# Reshaping an antibody interface on the HigA antidote protein

A helical tyrosine with glutamates close by marks this site on the HigA family addiction module antidote protein from Chitinophagaceae. The binder is an antibody Fv.

Target sequence: MKTANDITPTHIFHPGVVLGEEIEYRKLTRRSVAKDMGISATVLSEIISGRRNITTATAIKIESALGINALFFLNMQVRYEYYKAKEQMKKTAA

Starting Fv: VH: QVQLVQSEAEVKKPGSSVKVSCKASGGSFSKHAISWVRQAPGQGLEWMGGISIFFDFPNYAQKFQGRVTITADKSTSTAYMELSSLRSEDTAVYYCARTPRESPYGFPFELDYWGQGTLVTVSS VL: DIQMTQSPSSLSASVGDRVTITCRASQSVKNLLNWYQQKPGKAPKLLIYAASSLQSGVPSRFSGSGSGTDFTLTISSLQPEDFATYYCQQSFSNVLTFGQGTKVEIK

Folding the sequences together gives this model.
């Protein structure tokens, strides 16, 4: 039986991917979004690639730049970490 | 094809509550946000709130904060809007509507698919 | 909440006329402004999203422009089926808001 994430238990993905998709959907450039967030384009690229986690401060900067409630990204970050940890425990228990 | 089918019209007394349902079919329910928009007779559209279904995270217009509760049941692909302490000015058609985007959080919030509307009449 | 103000409240125009409806936001919504058409007794229909992007199936006589606080919906050559009320709506904030509407009547 599928979970509340029925379509995508195998789609446990870093919330940065979602941020990148949203920037592209809005037809914005990473450079312009990074400027609005007050961060470097390199830092934004690291977030989008999943190499850098979304902190509370970063989530608030995303909200300022894109109008998306900071808690959406923080909840995604927590869910990502939870499912990654749970999947890792499943592997070590086998 | 995506369809949003709402519950039937209701007549309510002042001071009571109403719970309107919105059943989605023809798509992935959890990948979208659902919004609730009402329209009083002869009046404009008024966004009441919405819910990110994947995150189970509702968000409300300030005017309705404290009176409205928006929920979703993933197992039945149904969203609900409950409005309490009804008054005659709450008489309106209540629409559910959905973003076109299939993503876990449903951004951006443009509303492409709309339910047929549910008339709620609050008789004085 | 972000206030959205449309102008005019209503207008009358003839078939073939160019019709312009404006929408002003109380603060910048960048390009996150949508336009809807609503006919009596029907649910609204999305016309334009992201200020200028035409929704699939919407005739090319509809166009949107603007950014920041000032936006315009244009119907280049009004048709009989365009008799409706038009709403703008911002989606910059997670608290969505609509303009009060503009009723377009055919002379």
């Amino acid at each position: 039986m599928k979970t509340a994430n029925d379509i995508t238990p195998t789609h446990i993905f870093h919330p940065g991917v979602v941020l990148g998709e949203e920037i592209e959907y809005r037809k914005l450039t990473r450079r312009s979004v990074a400027k609005d967030m007050g961060i470097s384009a390199t830092v934004l690229s690291e977030i989008i690639s999943g190499r850098r986690n979304i902190t509370t401060a970063t989530a608030i900067k995303i909200e300022s730049a894109l109008g998306i409630n900071a808690l959406f990204f923080l909840n995604m970050q927590v869910r990502y970490e939870y499912y990654k940890a749970k999947e890792q425990m499943k592997k070590t228990a086998a | 094809q995506v369809q949003l089918v709402q519950s039937e019209a209701e007549v309510k007394k002042p001071g009571s509550s109403v719970k309107v349902s919105c059943k989605a079919s023809g798509g992935s329910f959890s990948k979208h946000a659902i919004s609730w928009v009402r329209q009083a007779p002869g009046q404009g559209l008024e966004w009441m709130g919405g819910i990110s279904i994947f995150f189970d995270f509702p968000n409300y217009a300030q005017k309705f904060q404290g009176r409205v509760t928006i929920t979703a049941d993933k197992s039945t692909s149904t969203a609900y809007m409950e409005l309490s302490s009804l008054r005659s000015e709450d008489t309106a058609v209540y629409y559910c509507a959905r973003t076109p985007r299939e993503s876990p959080y449903g951004f951006p919030f443009e509303l492409d698919y709309w339910g047929q509307g549910t008339l709620v009449t609050v008789s004085s | 909440d972000i206030q959205m103000t449309q102008s005019p409240s209503s207008l009358s125009a003839s078939v073939g006329d160019r019709v312009t409806i404006t929408c002003r936001a109380s603060q910048s919504v960048k390009n996150l402004l949508n336009w809807y058409q609503q006919k009596p007794g029907k649910a609204p229909k999305l016309l334009i999203y992201a200020a200028s992007s035409l929704q699939s199936g919407v005739p090319s006589r509809f166009s949107g422009s603007g950014s920041g606080t000032d936006f315009t919906l244009t119907i280049s050559s009004l048709q009989p089926e365009d008799f409706a009320t038009y709403y703008c709506q911002q989606s910059f904030s997670n608290v969505l808001t609509f303009g009060q509407g503009t009723k377009v009547e055919i002379k």

All structures and binding effects here are computed predictions, not laboratory measurements. Numbering is sequential along each chain. Binder residues are labelled heavy or light, and unlabelled residues belong to the target.

At the start, heavy CDR-H3 meets Phe13, Val18, Glu22, Tyr25, Ile68 and Phe72, while heavy CDR-H2 covers Phe72, Met76 and Arg79. The light chain lies around Arg26 and Gly67. Each round mutates the baseline, the best design so far.

## Round 1

The thing to know about heavy Phe57→Val is that it weakens the predicted interaction. The original CDR-H2 ring rests on Phe72, whereas valine cannot be placed with confidence. Its short branch may not reach that surface, and the baseline stands.

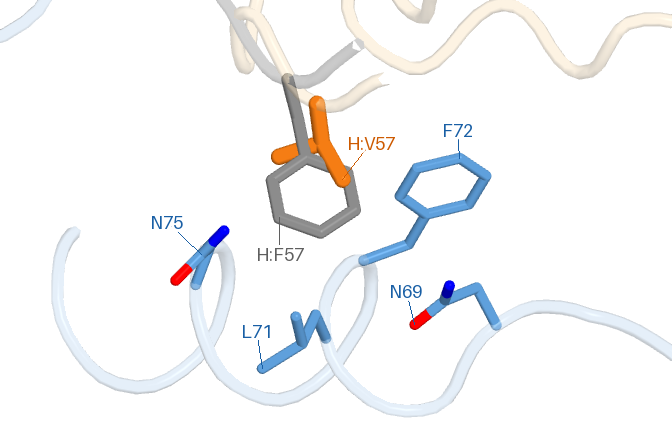
Heavy Phe57→Val near Asn69, Leu71, Phe72 and Asn75, with the old side chain gray, the new one orange and target residues blue. Dashes in these pictures mark polar contacts in a single prediction; the text counts only contacts that most of the models share.

## Round 2

Heavy Tyr105→Ser with heavy Phe107→Leu: predicted binding improves over the baseline. In CDR-H3, tyrosine's packing against Val18 gives way to a serine that only grazes Val18, Glu22 and Phe72. Leucine keeps the contacts with Ile68 and Phe72 and adds Glu22.

Heavy Pro104 now reaches Glu21 and heavy Phe109 reaches Tyr25, though heavy Phe55 leaves Arg79. Less bulk may let the loop settle, but neither mutation can be credited alone. Both carry forward.

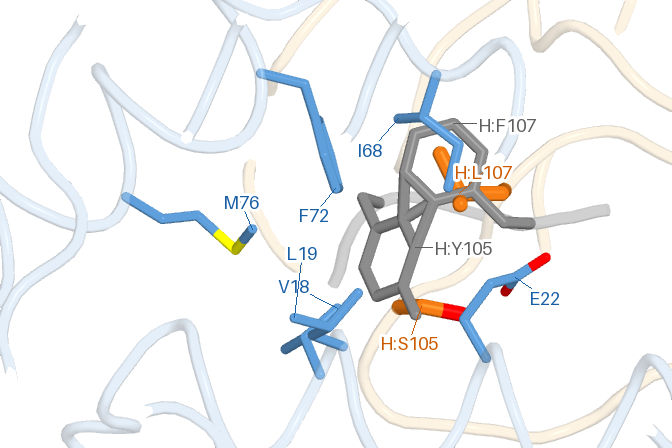
Heavy Tyr105→Ser and Phe107→Leu among Val18, Glu22, Ile68 and Phe72.

## Round 3

Heavy Phe109→His probably leaves the binder holding the target more tightly, by prediction. Phenylalanine at this CDR-H3 position leans on Glu22 and Tyr25. Histidine stays against Tyr25 and hydrogen-bonds to Glu22, so a polar ring appears to suit this partly aromatic, partly acidic spot. The mutation joins the baseline.

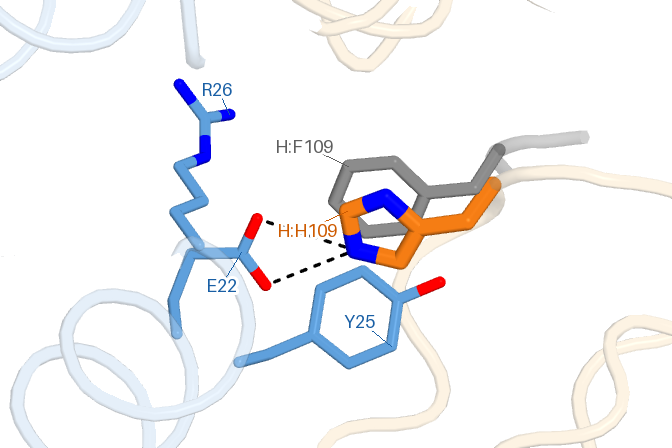
Heavy Phe109→His beside Glu22, Tyr25 and Arg26.

## Round 4

Here's what light Leu32→Gln does to this binder: it leaves predicted affinity about unchanged. Glutamine retains the CDR-L1 packing on Arg26 and adds a hydrogen bond to its backbone. Light Lys30 and light Asn31 also gain bonds to target backbone. These may only repay the cost of displacing water, and leucine stays.

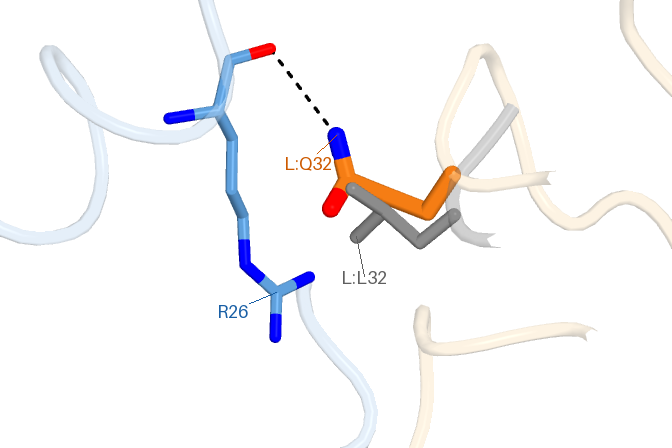
Light Leu32→Gln beside Arg26.

## Round 5

Once heavy Ser105→Gln and light Leu32→Asn are made, the modelled interaction is undermined. The serine sits against Val18, but glutamine finds no lasting partner. Asparagine still touches Arg26 as leucine does, while light Ser93 loses its bond to the Gly67 backbone. The lost Val18 contact may matter, but the effects cannot be separated. Neither mutation is kept.

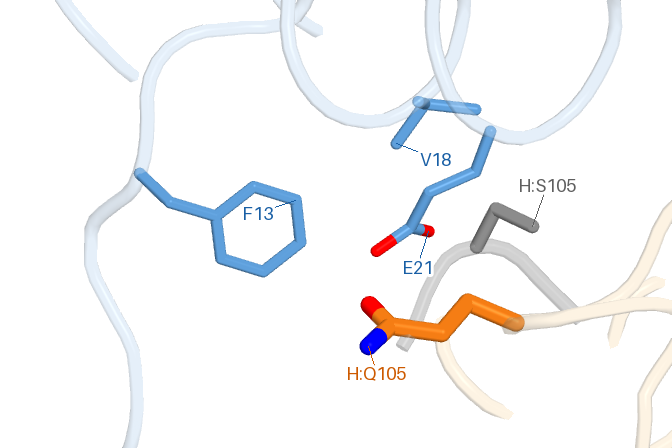
Heavy Ser105→Gln near Phe13, Val18 and Glu21.

## Round 6

The thing to know about heavy Glu110→Phe is that it is expected to weaken binding. The CDR-H3 glutamate's hydrogen bond to Tyr25 becomes simple packing, and heavy Pro104 leaves Phe13. The tyrosine seems to prefer a polar partner here to another ring. Glutamate stays.

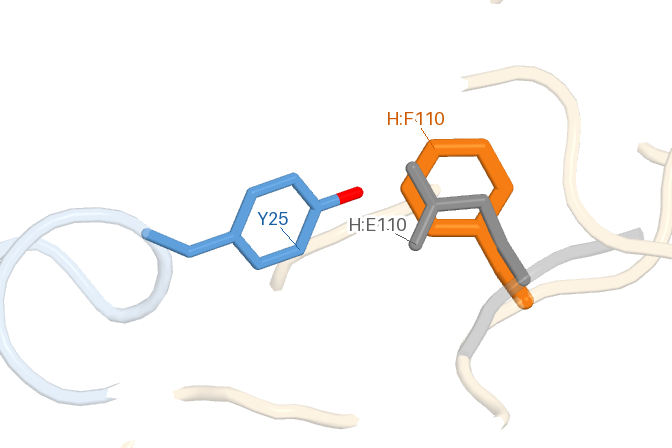
Heavy Glu110→Phe beside Tyr25.

## Round 7

Heavy Leu107→Asn: computed binding deteriorates against the baseline. Leucine nestles against Glu22, Ile68 and Phe72, whereas asparagine only brushes Arg26, Gly67 and Ile68. The Fv shifts, and heavy Arg101 loses its salt bridge to Glu22. A similarly sized polar amide apparently fits this largely hydrophobic patch poorly, so leucine remains.

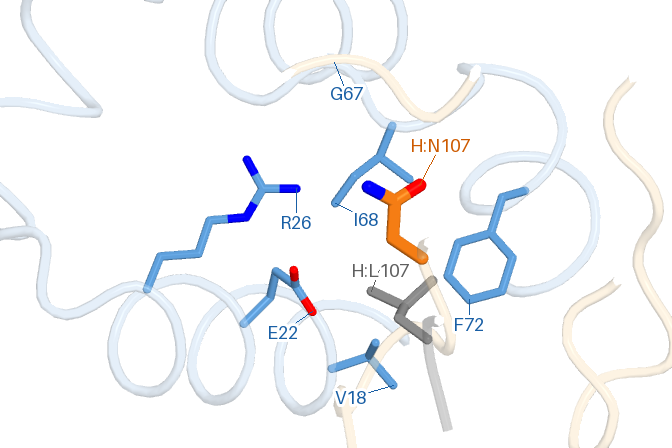
Heavy Leu107→Asn among Glu22, Arg26, Gly67, Ile68 and Phe72.

## Round 8

Heavy Ser52→Thr probably leaves the binder holding on far more tightly, according to the prediction. Neither CDR-H2 residue keeps steady contact with the target. Nearby, the heavy Asp56 backbone gains a hydrogen bond to Arg79, and heavy Asn59 meets Phe72. Heavy Arg101 trades its Glu22 salt bridge for one with Glu24, while the light chain loses links to Asp36 and Gly67.

Threonine's extra methyl may shape CDR-H2 to fit the target helix, an indirect effect that the contacts do not establish. The mutation joins the baseline.

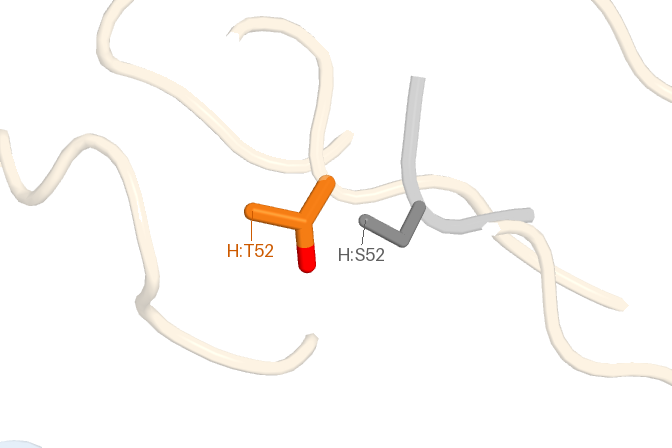
Heavy Ser52→Thr, with no target residue close enough to draw.

## Round 9

Here's what light Asn31→His and light Asn94→Thr do together: they keep predicted affinity roughly level. The CDR-L1 histidine bonds to the Arg26 backbone, where asparagine has no steady contact. The CDR-L3 threonine preserves contacts with Ile68 and Asn69 and adds bonds to the Gly67 backbone. However, the Fv moves and heavy Asp56 releases Arg79, perhaps cancelling the gains. Neither is kept.

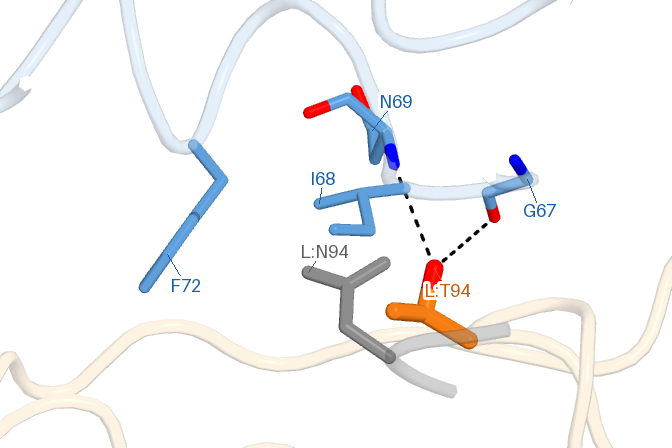
Light Asn94→Thr beside Gly67, Ile68, Asn69 and Phe72.

## Round 10

Once heavy Lys31→Asn and light Val29→Ile are made, the predicted interaction is severely undermined. Neither position, in CDR-H1 and CDR-L1 respectively, holds the target before or after. Yet the round 8 gains at Arg79, Phe72 and Glu24 disappear, suggesting an indirect effect that this pair cannot assign to either mutation. Both are dropped.

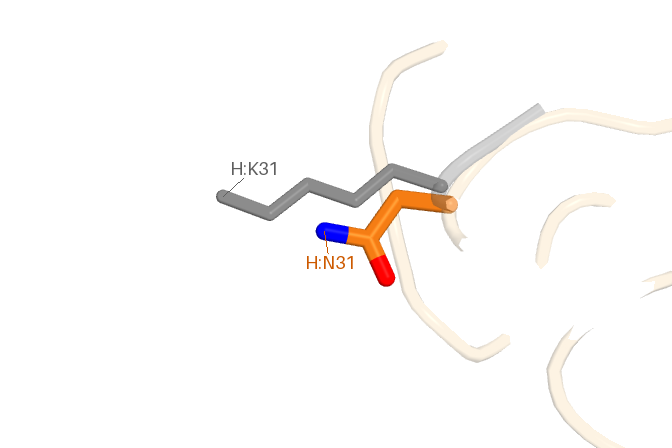
Heavy Lys31→Asn, with the old binder overlaid on the new pose and no target residue near enough to draw.

## Round 11

The thing to know about heavy Pro100→Arg is that it weakens modelled binding. The CDR-H3 proline has no lasting target contact, and arginine merely skims Tyr25. Meanwhile, CDR-H2 loses contacts with Arg79 and Phe72, which may outweigh salt bridges regained at Glu22 and Asp36. Proline stays.

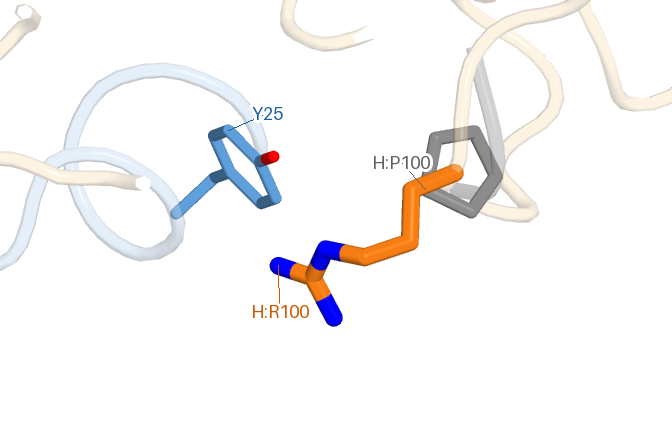
Heavy Pro100→Arg near Tyr25, with the old binder overlaid on the new pose.

## Round 12

Heavy Lys31→Asn with heavy Asp112→Ala: predicted binding falls far below the baseline. Neither the CDR-H1 nor the CDR-H3 position steadily engages the target in either form. Still, the Fv repositions, heavy Phe57 leaves Met76 and Arg79, and heavy Asp56 loses its bond. The mutation shared with round 10 becomes a suspect, and neither is kept.

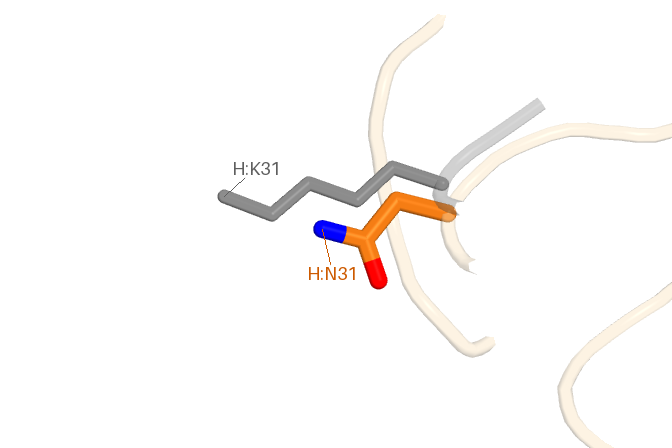
Heavy Lys31→Asn, with the old binder superposed on the new pose and no target residue within drawing range.

## Round 13

Heavy Phe57→Leu probably leaves the binder holding about as tightly, by prediction. The ring now spans Phe72, Asn75, Met76 and Arg79, while leucine keeps only Met76. Given valine's result on the earlier baseline, hydrophobic reach may matter more than aromaticity. The baseline keeps phenylalanine.

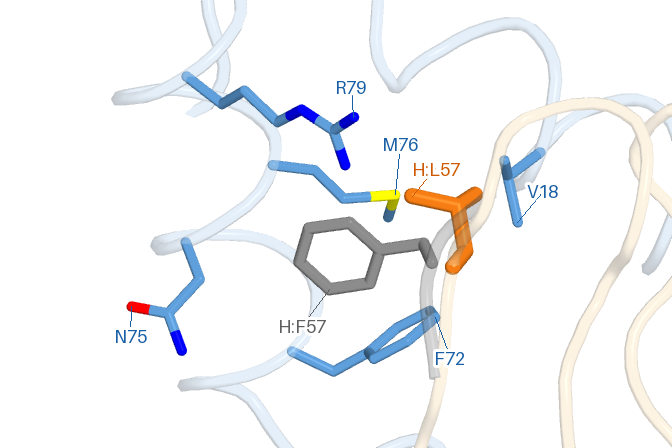
Heavy Phe57→Leu among Phe72, Asn75, Met76 and Arg79.

## Round 14

Here's what heavy Lys31→Asn does alone: it sharply lowers predicted affinity. Neither side chain has a stable target partner, but heavy Asp56 loses Arg79, heavy Asn59 loses Phe72, and heavy Arg101 loses its Glu21 salt bridge. This mutation could account for rounds 10 and 12, although direct contacts do not explain why. Lysine stays.

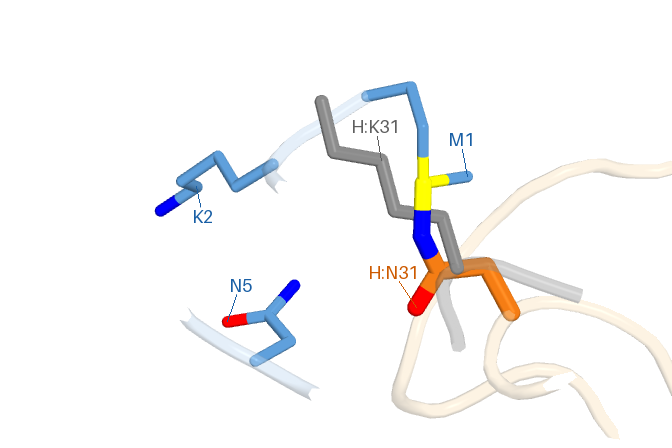
Heavy Lys31→Asn with target Met1, Lys2 and Asn5.

## Round 15

Once heavy Phe57→Pro is made, the computed interaction is greatly weakened. Proline keeps none of the ring's packing on Phe72, Asn75, Met76 and Arg79. The pose changes, and neighbouring backbone bonds to Arg79 break, although heavy Asp56 gains a salt bridge there. Proline likely lacks reach and distorts the loop. It is dropped.

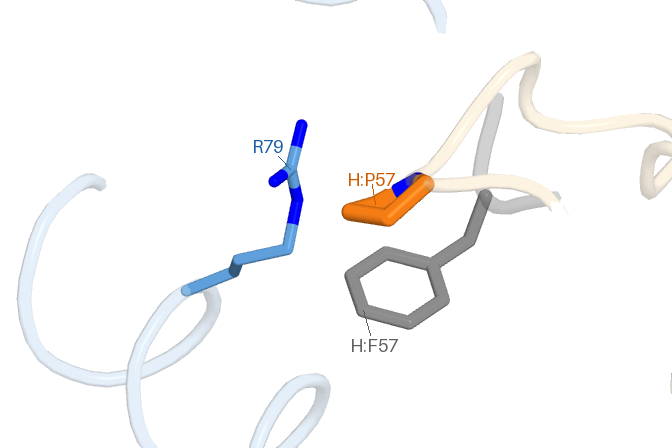
Heavy Phe57→Pro near Arg79, with the old binder overlaid on the new pose.

## Round 16

The thing to know about heavy His109→Val is that it greatly weakens the predicted interaction. Histidine bonds to Glu22 and lies against both Glu22 and Tyr25. Valine holds neither, and the Fv shifts, pulling heavy Phe57 off Met76 and Arg79. Together with round 3, this suggests that both the ring and its polarity count. Histidine stays.

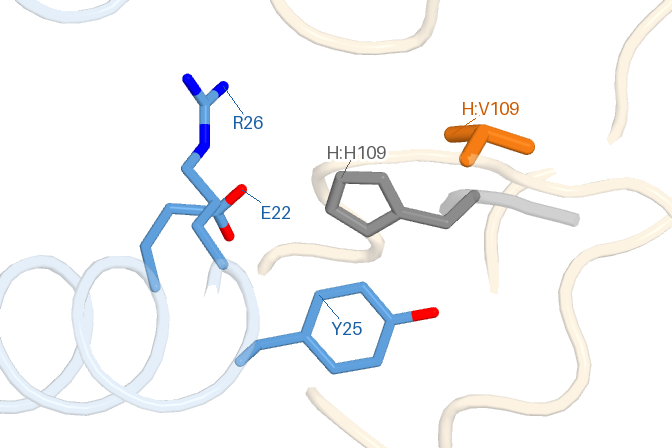
Heavy His109→Val beside Glu22, Tyr25 and Arg26.

## Round 17

Heavy Pro100→Arg with light Asn94→Thr: predicted binding holds about steady. Unlike proline, arginine hydrogen-bonds to Tyr25. Threonine keeps the Ile68 and Asn69 contacts and adds a backbone bond to Gly67. In the shifted pose, heavy Phe57 exchanges Asn75 and Met76 for Asn69 and Leu71. Threonine seems to offset the arginine's cost in round 11, but neither carries forward.

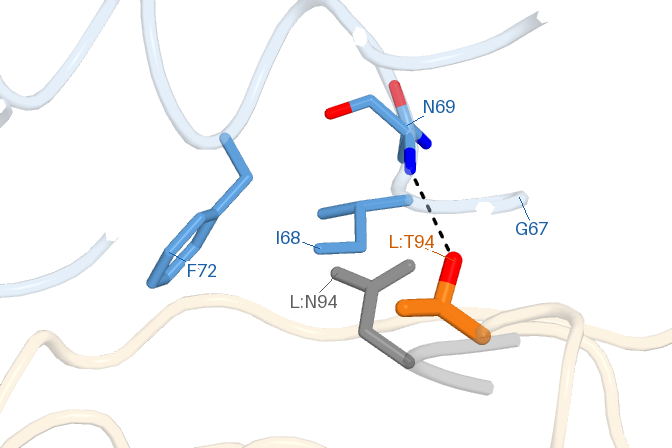
Light Asn94→Thr near Gly67, Ile68, Asn69 and Phe72.

## The resulting design

The best design is the round 8 baseline, carrying heavy Ser52→Thr, Tyr105→Ser, Phe107→Leu and Phe109→His with an unchanged light chain. It is predicted to bind far better than the start, with moderate confidence in the modelled interface.

Final Fv: VH: QVQLVQSEAEVKKPGSSVKVSCKASGGSFSKHAISWVRQAPGQGLEWMGGITIFFDFPNYAQKFQGRVTITADKSTSTAYMELSSLRSEDTAVYYCARTPRESPSGLPHELDYWGQGTLVTVSS VL: DIQMTQSPSSLSASVGDRVTITCRASQSVKNLLNWYQQKPGKAPKLLIYAASSLQSGVPSRFSGSGSGTDFTLTISSLQPEDFATYYCQQSFSNVLTFGQGTKVEIK

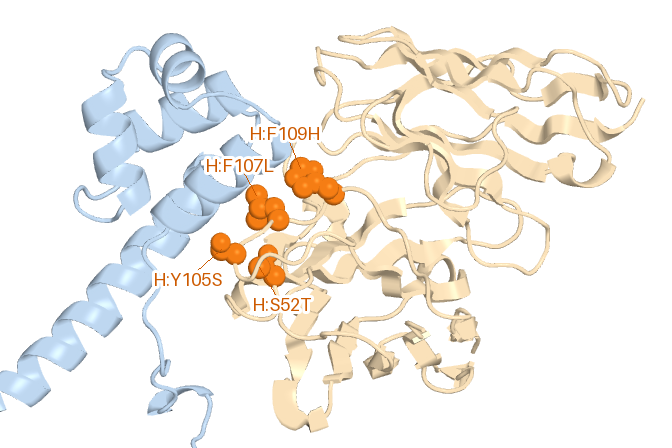
The final complex, with the target pale blue, the binder pale orange and side chains that differ from the start as orange spheres.

## What this target wants

In CDR-H3, the predictions favor leucine at heavy 107 against Val18, Ile68 and Phe72, paired with a small serine at heavy 105. Around Tyr25 they favor polar partners: heavy His109 bonding to Glu22, heavy Glu110 bonding to Tyr25, and heavy Arg101 bridging to Glu21 and Glu24.

In CDR-H2, they favor phenylalanine or leucine at heavy 57 and threonine at heavy 52. In the best design, this loop also lays heavy Phe54 and heavy Phe55 on Phe13 and offers backbone bonds to Arg79. Heavy Lys31 is worth keeping despite having no steady contact. Light Leu32, light Phe92 and light Asn94 cover Arg26 and the stretch from Leu66 to Asn69, where extra hydrogen bonds bring no clear predicted gain over the baseline.

The predictions argue against valine or proline at heavy 57, asparagine at heavy 31 or 107, valine at heavy 109, phenylalanine at heavy 110, and arginine at heavy 100 on its own.